The target is toxin CcdB from Mesorhizobium.

Target sequence: MARYDVFAGRVEGSYLLDVQSDLLDDFKTRVVIPLLPITMTPPPMRKLHPILEINGRKLIMATHLIATVPAKELGESRLNITRHHDDIVAALDMLFQGF

Starting antibody Fv, with heavy and light chains each numbered sequentially: VH: EVQLVESGGGLVKPGGSLKLSCTASGFTLSDYIMSWVRQTPEKRLEWVAFIVNVGDTKYYPDTVKGRFTISRDNAENTLYLQMSSLKSEDTAIYYCARYDFEQGFYWGLGTTLTVSS VL: DIQMTQSPSSLSASLGGRVTITCKASQDIDGNVAWYQHKPGKGPRLLIHYASILQPGIPSRFSGSGSGRDYSFSISNLEPEDVATYYCLQYYDLLSFGAGTKLELK

Predicted structure:
Amino acid sequence: MARYDVFAGRVEGSYLLDVQSDLLDDFKTRVVIPLLPITMTPPPMRKLHPILEINGRKLIMATHLIATVPAKELGESRLNITRHHDDIVAALDMLFQGF
Amino acid sequence: EVQLVESGGGLVKPGGSLKLSCTASGFTLSDYIMSWVRQTPEKRLEWVAFIVNVGDTKYYPDTVKGRFTISRDNAENTLYLQMSSLKSEDTAIYYCARYDFEQGFYWGLGTTLTVSS
Amino acid sequence: DIQMTQSPSSLSASLGGRVTITCKASQDIDGNVAWYQHKPGKGPRLLIHYASILQPGIPSRFSGSGSGRDYSFSISNLEPEDVATYYCLQYYDLLSFGAGTKLELK
């Protein structure tokens, strides 16, 4: 597993984004954030909930729903979105730092 | 059943201070993004404060930054808005609101603040 | 902070007619606009988000469009229940509402 790997979510059309540092790959848990279809929710704050384009689809990063899950429950990585690093980090900074 | 009940409004002189409360029932307030929104006498809606459920990070528009503080008490399941250096333009009905992914914001009943000499 | 300039402040229109309300943002907001309906005695109701995405259960006679700084909201085939005040909301950087548009029937 690697940072910014994307896994299938619980609901069709949703996914889980791994935001855990690669230095922690041996942990039995992963820190994940849901990626939700834009049509399912209104985003109240674009900087906290960036809209990420992934394989031609627009997904909302629901940063405030950050959670820890057992690594064995994540299945196979579908892709990696390291190219969205700046948006992801800005959202995490807004969640934790306020700027 | 989800409910949000605001209280603590009243009449305050310019330069004064007041603390509003919003008591939540039917859900755990600290699990949600919470906000304060006000409606002016002219029927304008203005966002006032925002608190993120993780890390208690807080955001304000420039109009109230430095004068207003949003906070919460997890034990009382209650959201607060501490207001100071009040101005006549702060006169409004103040609503607390919960962010809801299915319906956007869920709004409380409102409490009225009047700032008048 | 991002300013939302909403026009007009009030409208009067006939049943079955069409109205259009506009909002102009003080900067490019990349479609991050929602439209709310507010009736007396009720909380605001989300109609449209991301400029044009209609919320589930909202009739298709409501529509939205726009890009950059310029956004529009329209109601076609007006019905009596559409009497309300309508607000735009930007959520590109924090939150800002437009001043509202009061819709009345002739």

Nothing here has been made or tested; all structures and binding effects are computed predictions.

## Variant 1

We begin with light D30H, at an aspartate that forms a salt bridge with target R46. The mutation is predicted to make the antibody bind far worse, so the starting design remains our reference. No reliable pose emerges. Histidine gives up the negative charge, a plausible cost beside arginine.

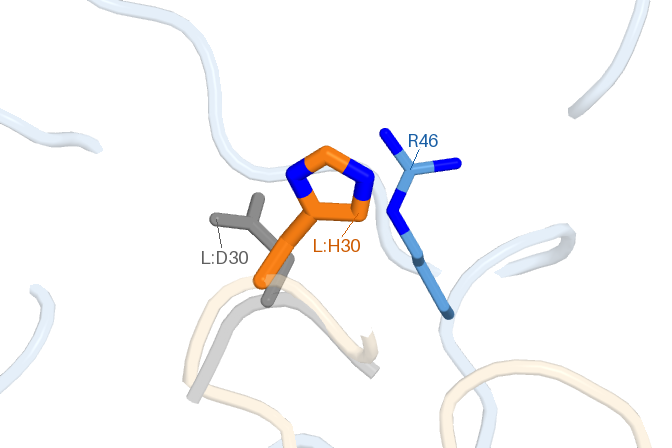
Light D30H beside target R46, with the old side chain gray, the new one orange and the target blue. Here and below, any dashes link polar atoms that lie close in one sampled model; the text follows the consensus of the predictions, so the two can differ.

## Variant 2

Next is heavy Y99E. The tyrosine hydrogen-bonds to the target's P42 backbone and rests against P44 and H64. With this mutation, the complex is predicted to be more stable, and it becomes the reference. Glutamate keeps only the target P44 contact, which heavy F50 now shares. These contacts don't readily explain the gain.

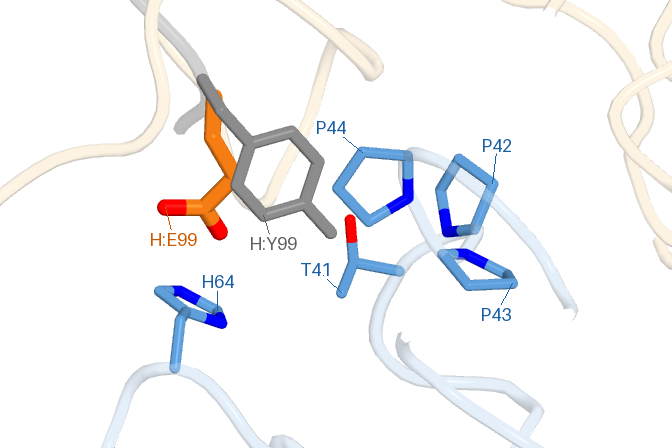
Heavy Y99E with target T41, P42, P43, P44 and H64.

## Variant 3

Now take heavy I33L, E99Y and F101L. On the target, the old residues touch H64, P44, and L36, M40 and T41, respectively. Predicted binding is greatly improved, and all three mutations carry forward.

Heavy L33 reaches target P44 and L48 as well as H64. The restored tyrosine regains its earlier contacts and adds target H49, while heavy L101 keeps just target L36. Better nonpolar fit may be responsible, though we can't credit any one mutation. Notice that the gain comes despite losing light D30's salt bridge.

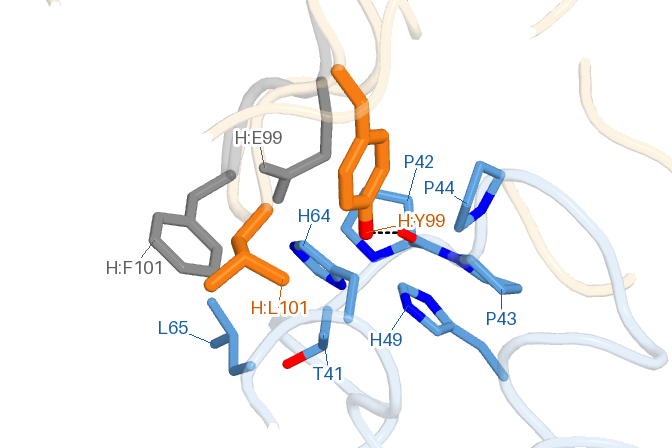
Heavy F101L and E99Y with target T41, P42 to P44, H49, H64 and L65.

## Variant 4

Here we combine heavy G104Q with light N32S and S52D. The glycine grazes target P42, the asparagine leans on target R46, and the serine has no lasting contact. The predicted effect is stronger binding, making this the reference.

Heavy Q104 lies against target P42 and hydrogen-bonds to the P43 backbone. Light S32 hydrogen-bonds to target R46, light D30 recovers its salt bridge, and light D52 makes no steady contact. The added polar bonds probably help, though their shares are unknown.

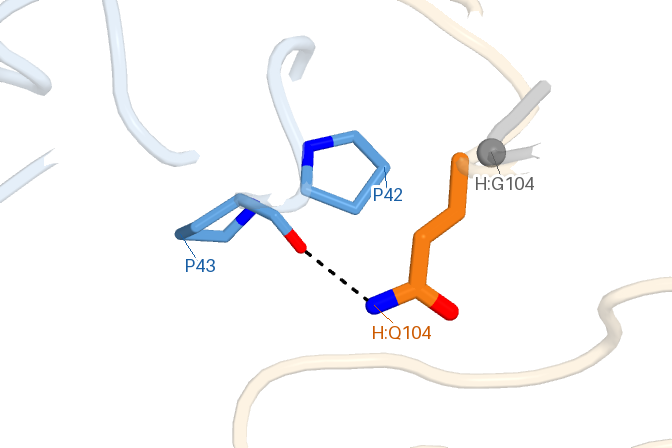
Heavy G104Q with target P42 and P43.

## Variant 5

Light I53L changes a residue lying against target I38 and T39. Carrying it, the antibody forms a predicted interaction that roughly matches the reference's, so we keep isoleucine. Leucine touches the same residues, suggesting that either nonpolar shape fits.

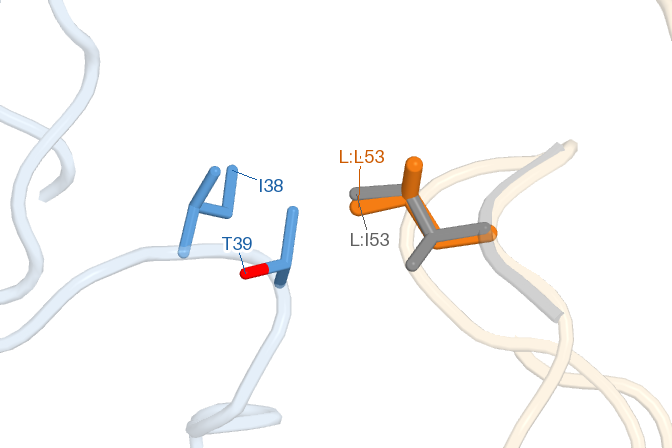
Light I53L with target I38 and T39.

## Variant 6

Consider heavy V52T with light Y91F and L95G. The valine touches target L95, the tyrosine meets target P43 and bonds backbone to backbone with R46, and the leucine covers target M45. According to the prediction, this variant is far worse at holding the target, and the reference stays. Its placement is uncertain. Removing leucine's side chain and making valine's site polar could both weaken nonpolar packing.

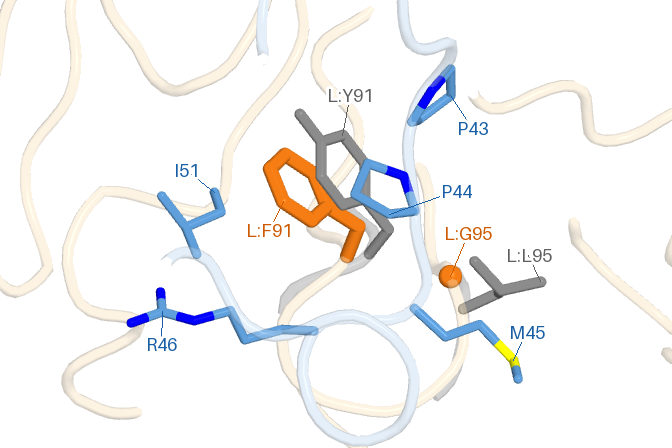
Light Y91F and L95G with target P43 to R46 and I51.

## Variant 7

We turn to heavy Y99F and L101F with light S32L. The tyrosine bonds to the target's P42 backbone amid P43, P44, H49 and H64; the leucine touches target L36, T41 and L65; the serine bonds to target R46. Together, the mutations make predicted binding far worse, and we drop them.

The pose shifts. Heavy F101 gains contacts, but the tyrosine's and serine's hydrogen bonds vanish, and heavy L33 leaves target P44 and L48. The local gain apparently cannot repay the wider disruption.

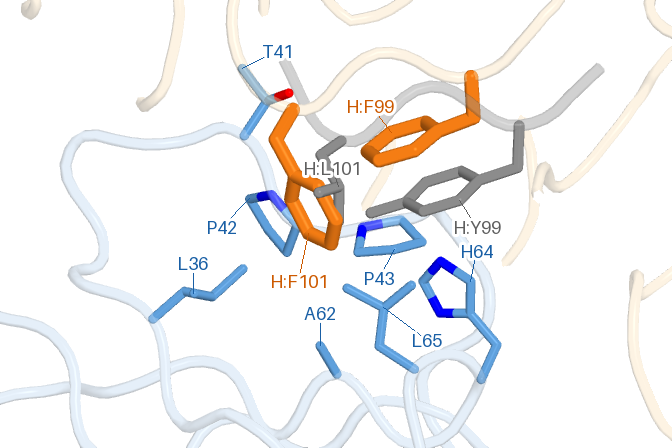
Heavy L101F and Y99F with target L36, T41 to P43, A62, H64 and L65.

## Variant 8

Next come heavy Y59W and Y99N with light S32K. Heavy Y59 bonds to the target's M94 backbone and touches G98 and F99, while the other two engage target P42 and R46 as before. With these mutations, the complex is expected to be far less stable, so the reference stands. There is no dependable pose, but lysine may repel target R46, and neither tyrosine's replacement has its hydroxyl.

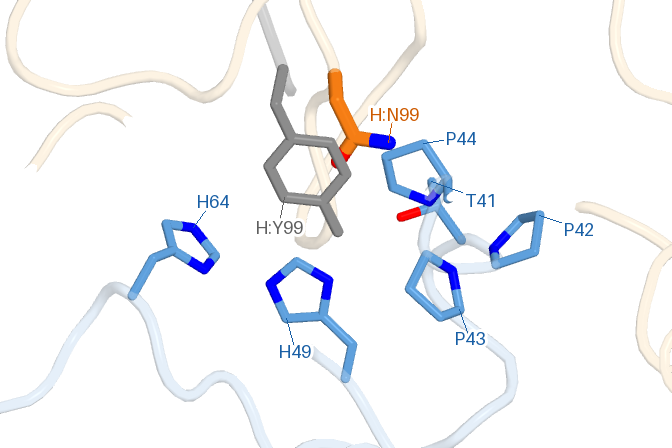
Heavy Y99N with target T41 to P44, H49 and H64.

## Variant 9

This variant has heavy V54F with light D30Y and Y92F. The valine touches target L95 and F96, and both light residues contact target R46. Predicted binding is severely impaired, and nothing carries forward. The pose is unresolved. Losing the aspartate's charge echoes variant 1, though the bulkier rings could also crowd the interface.

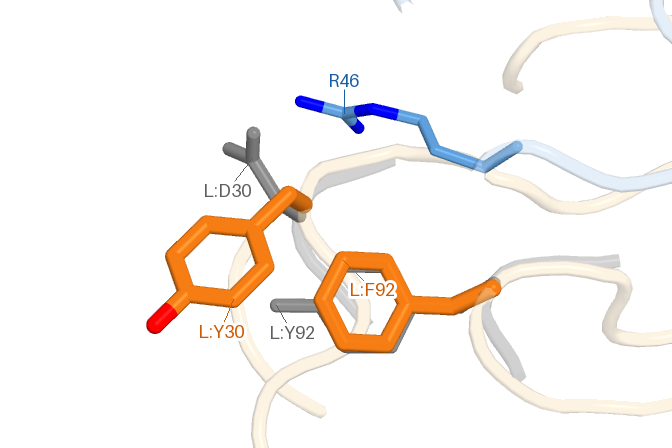
Light Y92F and D30Y near target R46, with the variant laid onto the reference pose.

## Variant 10

Heavy V52T returns with heavy T57I and light S32D. The valine touches target L95, the threonine bonds to that residue's backbone, and the serine bonds to target R46. The expected effect is much weaker binding, so we keep the reference. No trustworthy structure results. Perhaps polarity is misplaced around target L95, with a hydroxyl added at the packing site and removed from the bonding site.

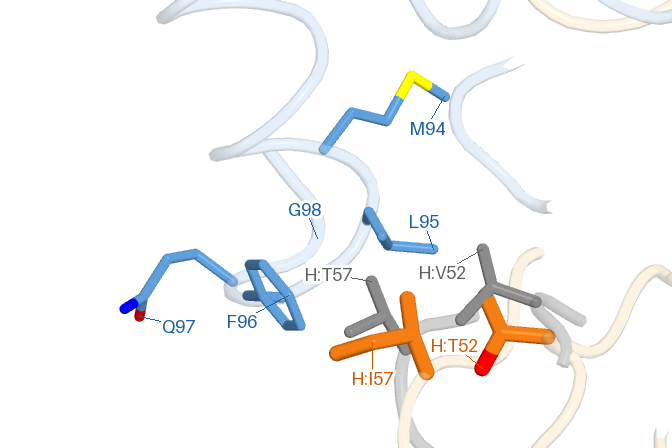
Heavy T57I and V52T with target M94 to G98.

## Variant 11

Now we try heavy Y99L and L101R with light Y91R. Both tyrosines contact the target's proline run, P42 to P44, and the leucine meets target L36, T41 and L65. Carrying these mutations, the antibody forms a far weaker predicted interaction, and we discard them. Its position is unclear, but arginines are plausibly costly against such nonpolar surfaces.

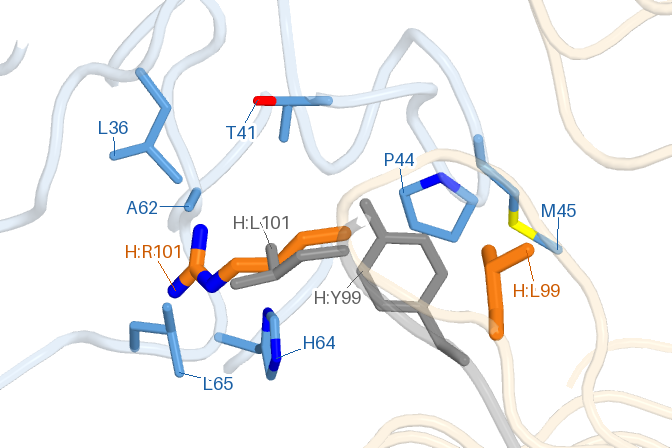
Heavy L101R and Y99L with target L36, T41, P44, M45, A62, H64 and L65, the variant laid onto the reference pose.

## Variant 12

Light L95F alone changes a leucine resting on target M45. According to the prediction, it leaves the antibody far worse at holding the target, so leucine stays. Phenylalanine still touches that methionine, but heavy W47 loses it, and heavy L33 and F50 lose target P44. The ring seems too large, disturbing its neighbors despite new hydrogen bonds from heavy Y99.

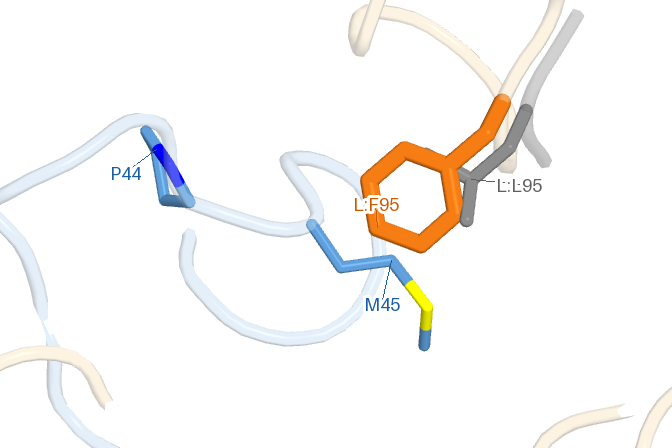
Light L95F with target P44 and M45.

## Variant 13

Here are heavy L33F and T57I with light S32Y. On the target, the leucine touches P44, L48 and H64, the threonine bonds to the L95 backbone, and the serine bonds to R46. These mutations make modelled binding far worse, and the reference holds.

Heavy F33 trades target P44 for H49, heavy I57 loses the hydrogen bond, and light Y32 reaches target I51. Heavy W47, F50 and V52 also lose contacts, suggesting that extra bulk unsettles the fit.

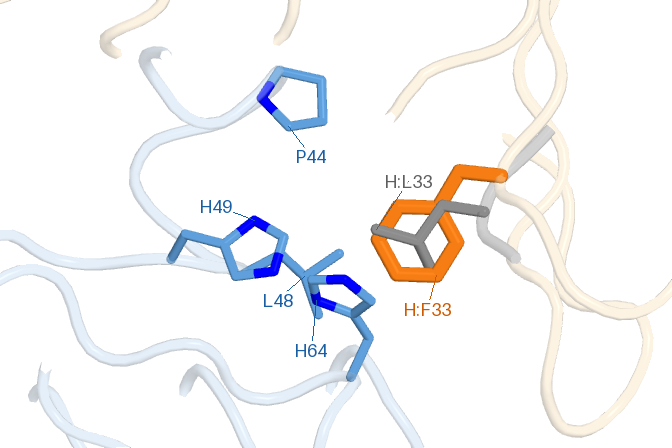
Heavy L33F with target P44, L48, H49 and H64.

## Variant 14

Take heavy D31Y, V54A and Y59F. The aspartate only brushes target H64, the valine touches target L95 and F96, and the tyrosine bonds to the target's M94 backbone. With these changes, the complex is predicted to be about as stable as before, and we retain the reference.

Heavy Y31 stays peripheral, A54 loses steady contact, and F59 still touches target M94 and G98 without the hydrogen bond. The lost contacts look dispensable, unless the mutations compensate for one another.

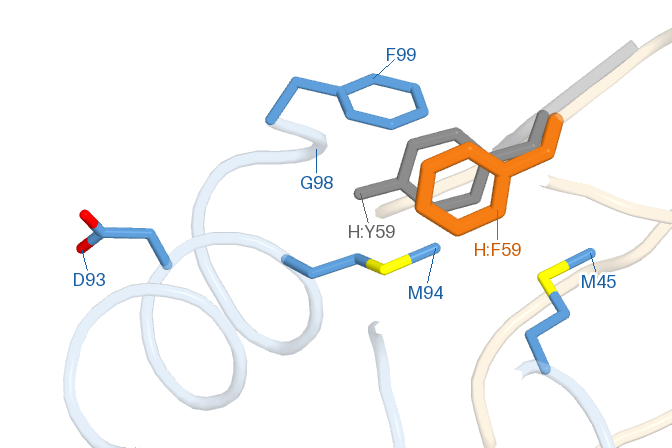
Heavy Y59F with target M45, D93, M94, G98 and F99.

## Variant 15

Light S32D now appears alone, replacing the serine that bonds to target R46. Predicted binding is essentially preserved, and serine stays. Aspartate forms a salt bridge with that arginine, perhaps adding little because light D30 already supplies one. This points toward the heavy mutations as the trouble in variant 10.

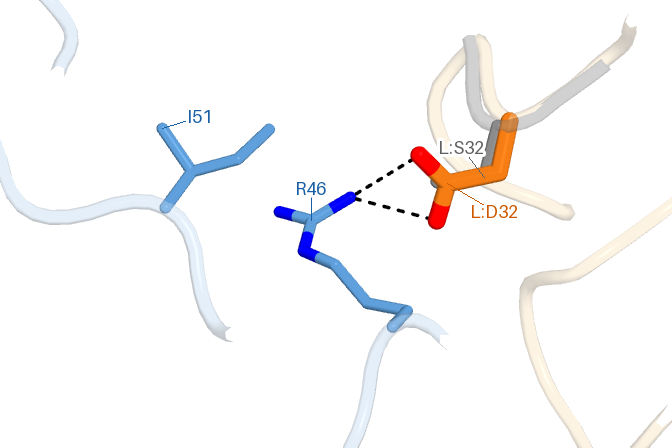
Light S32D with target R46 and I51.

## Variant 16

Heavy V52N replaces the valine against target L95. The computed effect is much weaker binding, so we keep valine. Asparagine hydrogen-bonds to that leucine's backbone, but heavy L33 loses target P44 and L48, and heavy F50 also leaves P44. This site seems to want nonpolar packing, consistent with both V52T variants.

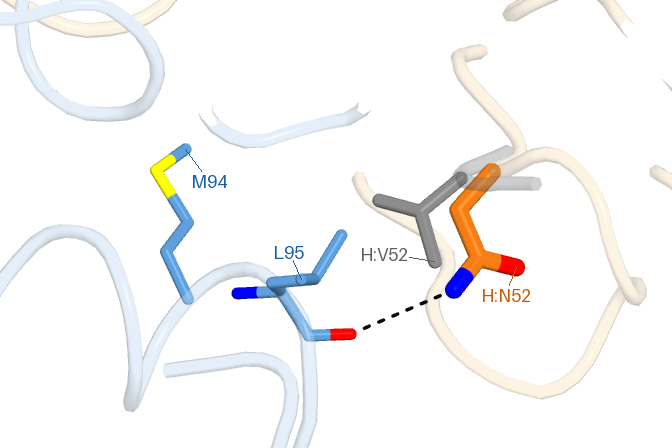
Heavy V52N with target M94 and L95.

## Variant 17

We next combine heavy D31G, L33Y and F50W. The aspartate skims target H64, while the leucine and phenylalanine share target P44 and L48. Carrying these mutations, the antibody forms a predicted interaction far weaker than the reference's, and we set them aside. No convincing pose appears; two enlarged side chains may overfill the same space.

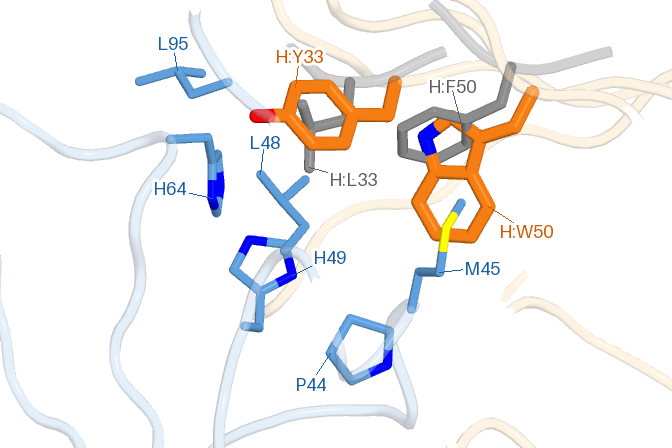
Heavy L33Y and F50W with target P44, M45, L48, H49, H64 and L95.

## Variant 18

Consider heavy Y99F with light Y91Q and L94F. The tyrosines contact the target's prolines, and the leucine touches target M45. According to the prediction, this variant holds the target far worse, leaving the reference unchanged.

Heavy F99 keeps only target P44, light Q91 bonds to the target's P43 and P44 backbone, and light F94 moves to target M94. Heavy L33, W47 and F50 lose contacts around target P44 and M45, which probably outweighs the new bonds.

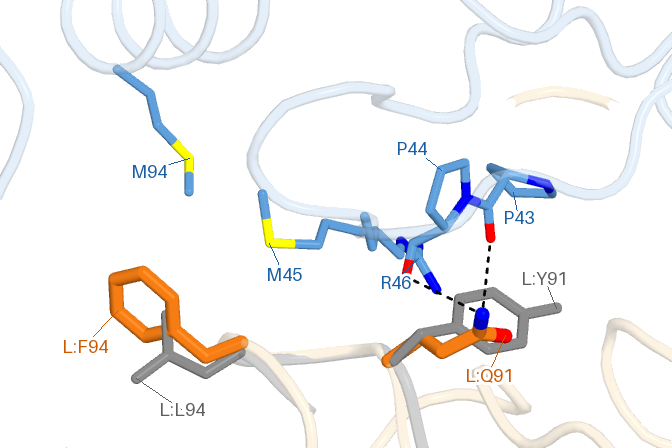
Light Y91Q and L94F with target P43 to R46 and M94.

## What this target wants

The best design is variant 4, predicted to bind far better than the start, with a confidently modelled interface. It carries heavy I33L, F101L and G104Q, and light N32S and S52D.

Final sequence: VH: EVQLVESGGGLVKPGGSLKLSCTASGFTLSDYLMSWVRQTPEKRLEWVAFIVNVGDTKYYPDTVKGRFTISRDNAENTLYLQMSSLKSEDTAIYYCARYDLEQQFYWGLGTTLTVSS VL: DIQMTQSPSSLSASLGGRVTITCKASQDIDGSVAWYQHKPGKGPRLLIHYADILQPGIPSRFSGSGSGRDYSFSISNLEPEDVATYYCLQYYDLLSFGAGTKLELK

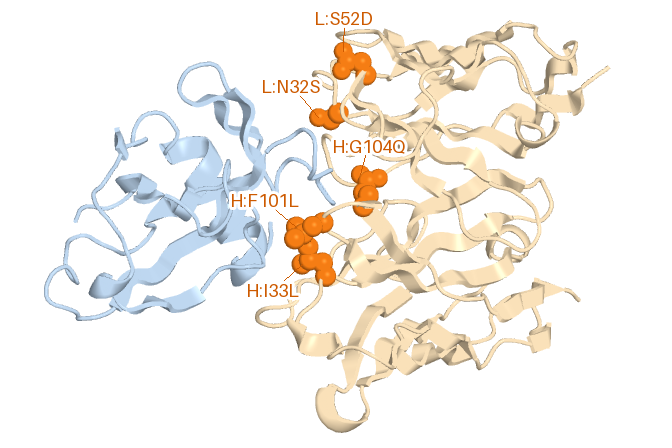
The final complex, with the target pale blue, the antibody pale orange and side chains that differ from the start as orange spheres.

The predictions favor closely fitted nonpolar side chains around the target's P42 to L48 loop: heavy L33, W47 and F50, and light L94 and L95. Heavy Y99 and Q104 add backbone hydrogen bonds there, although glutamate beat tyrosine at heavy 99 in the starting design. Nearby, heavy L101 covers target L36 and L65.

At target R46, the predictions favor acidic light D30 and a small polar or acidic residue at light 32. At target L95, they favor nonpolar heavy V52, with heavy T57 bonding to the backbone. Light 53 and, in combination, heavy 31, 54 and 59 show some tolerance.

They argue against polarity at heavy 52, a ring at light 95 and, less certainly, added positive charge. Above all, they disfavor buying a new contact at the cost of packing around target P44 and M45.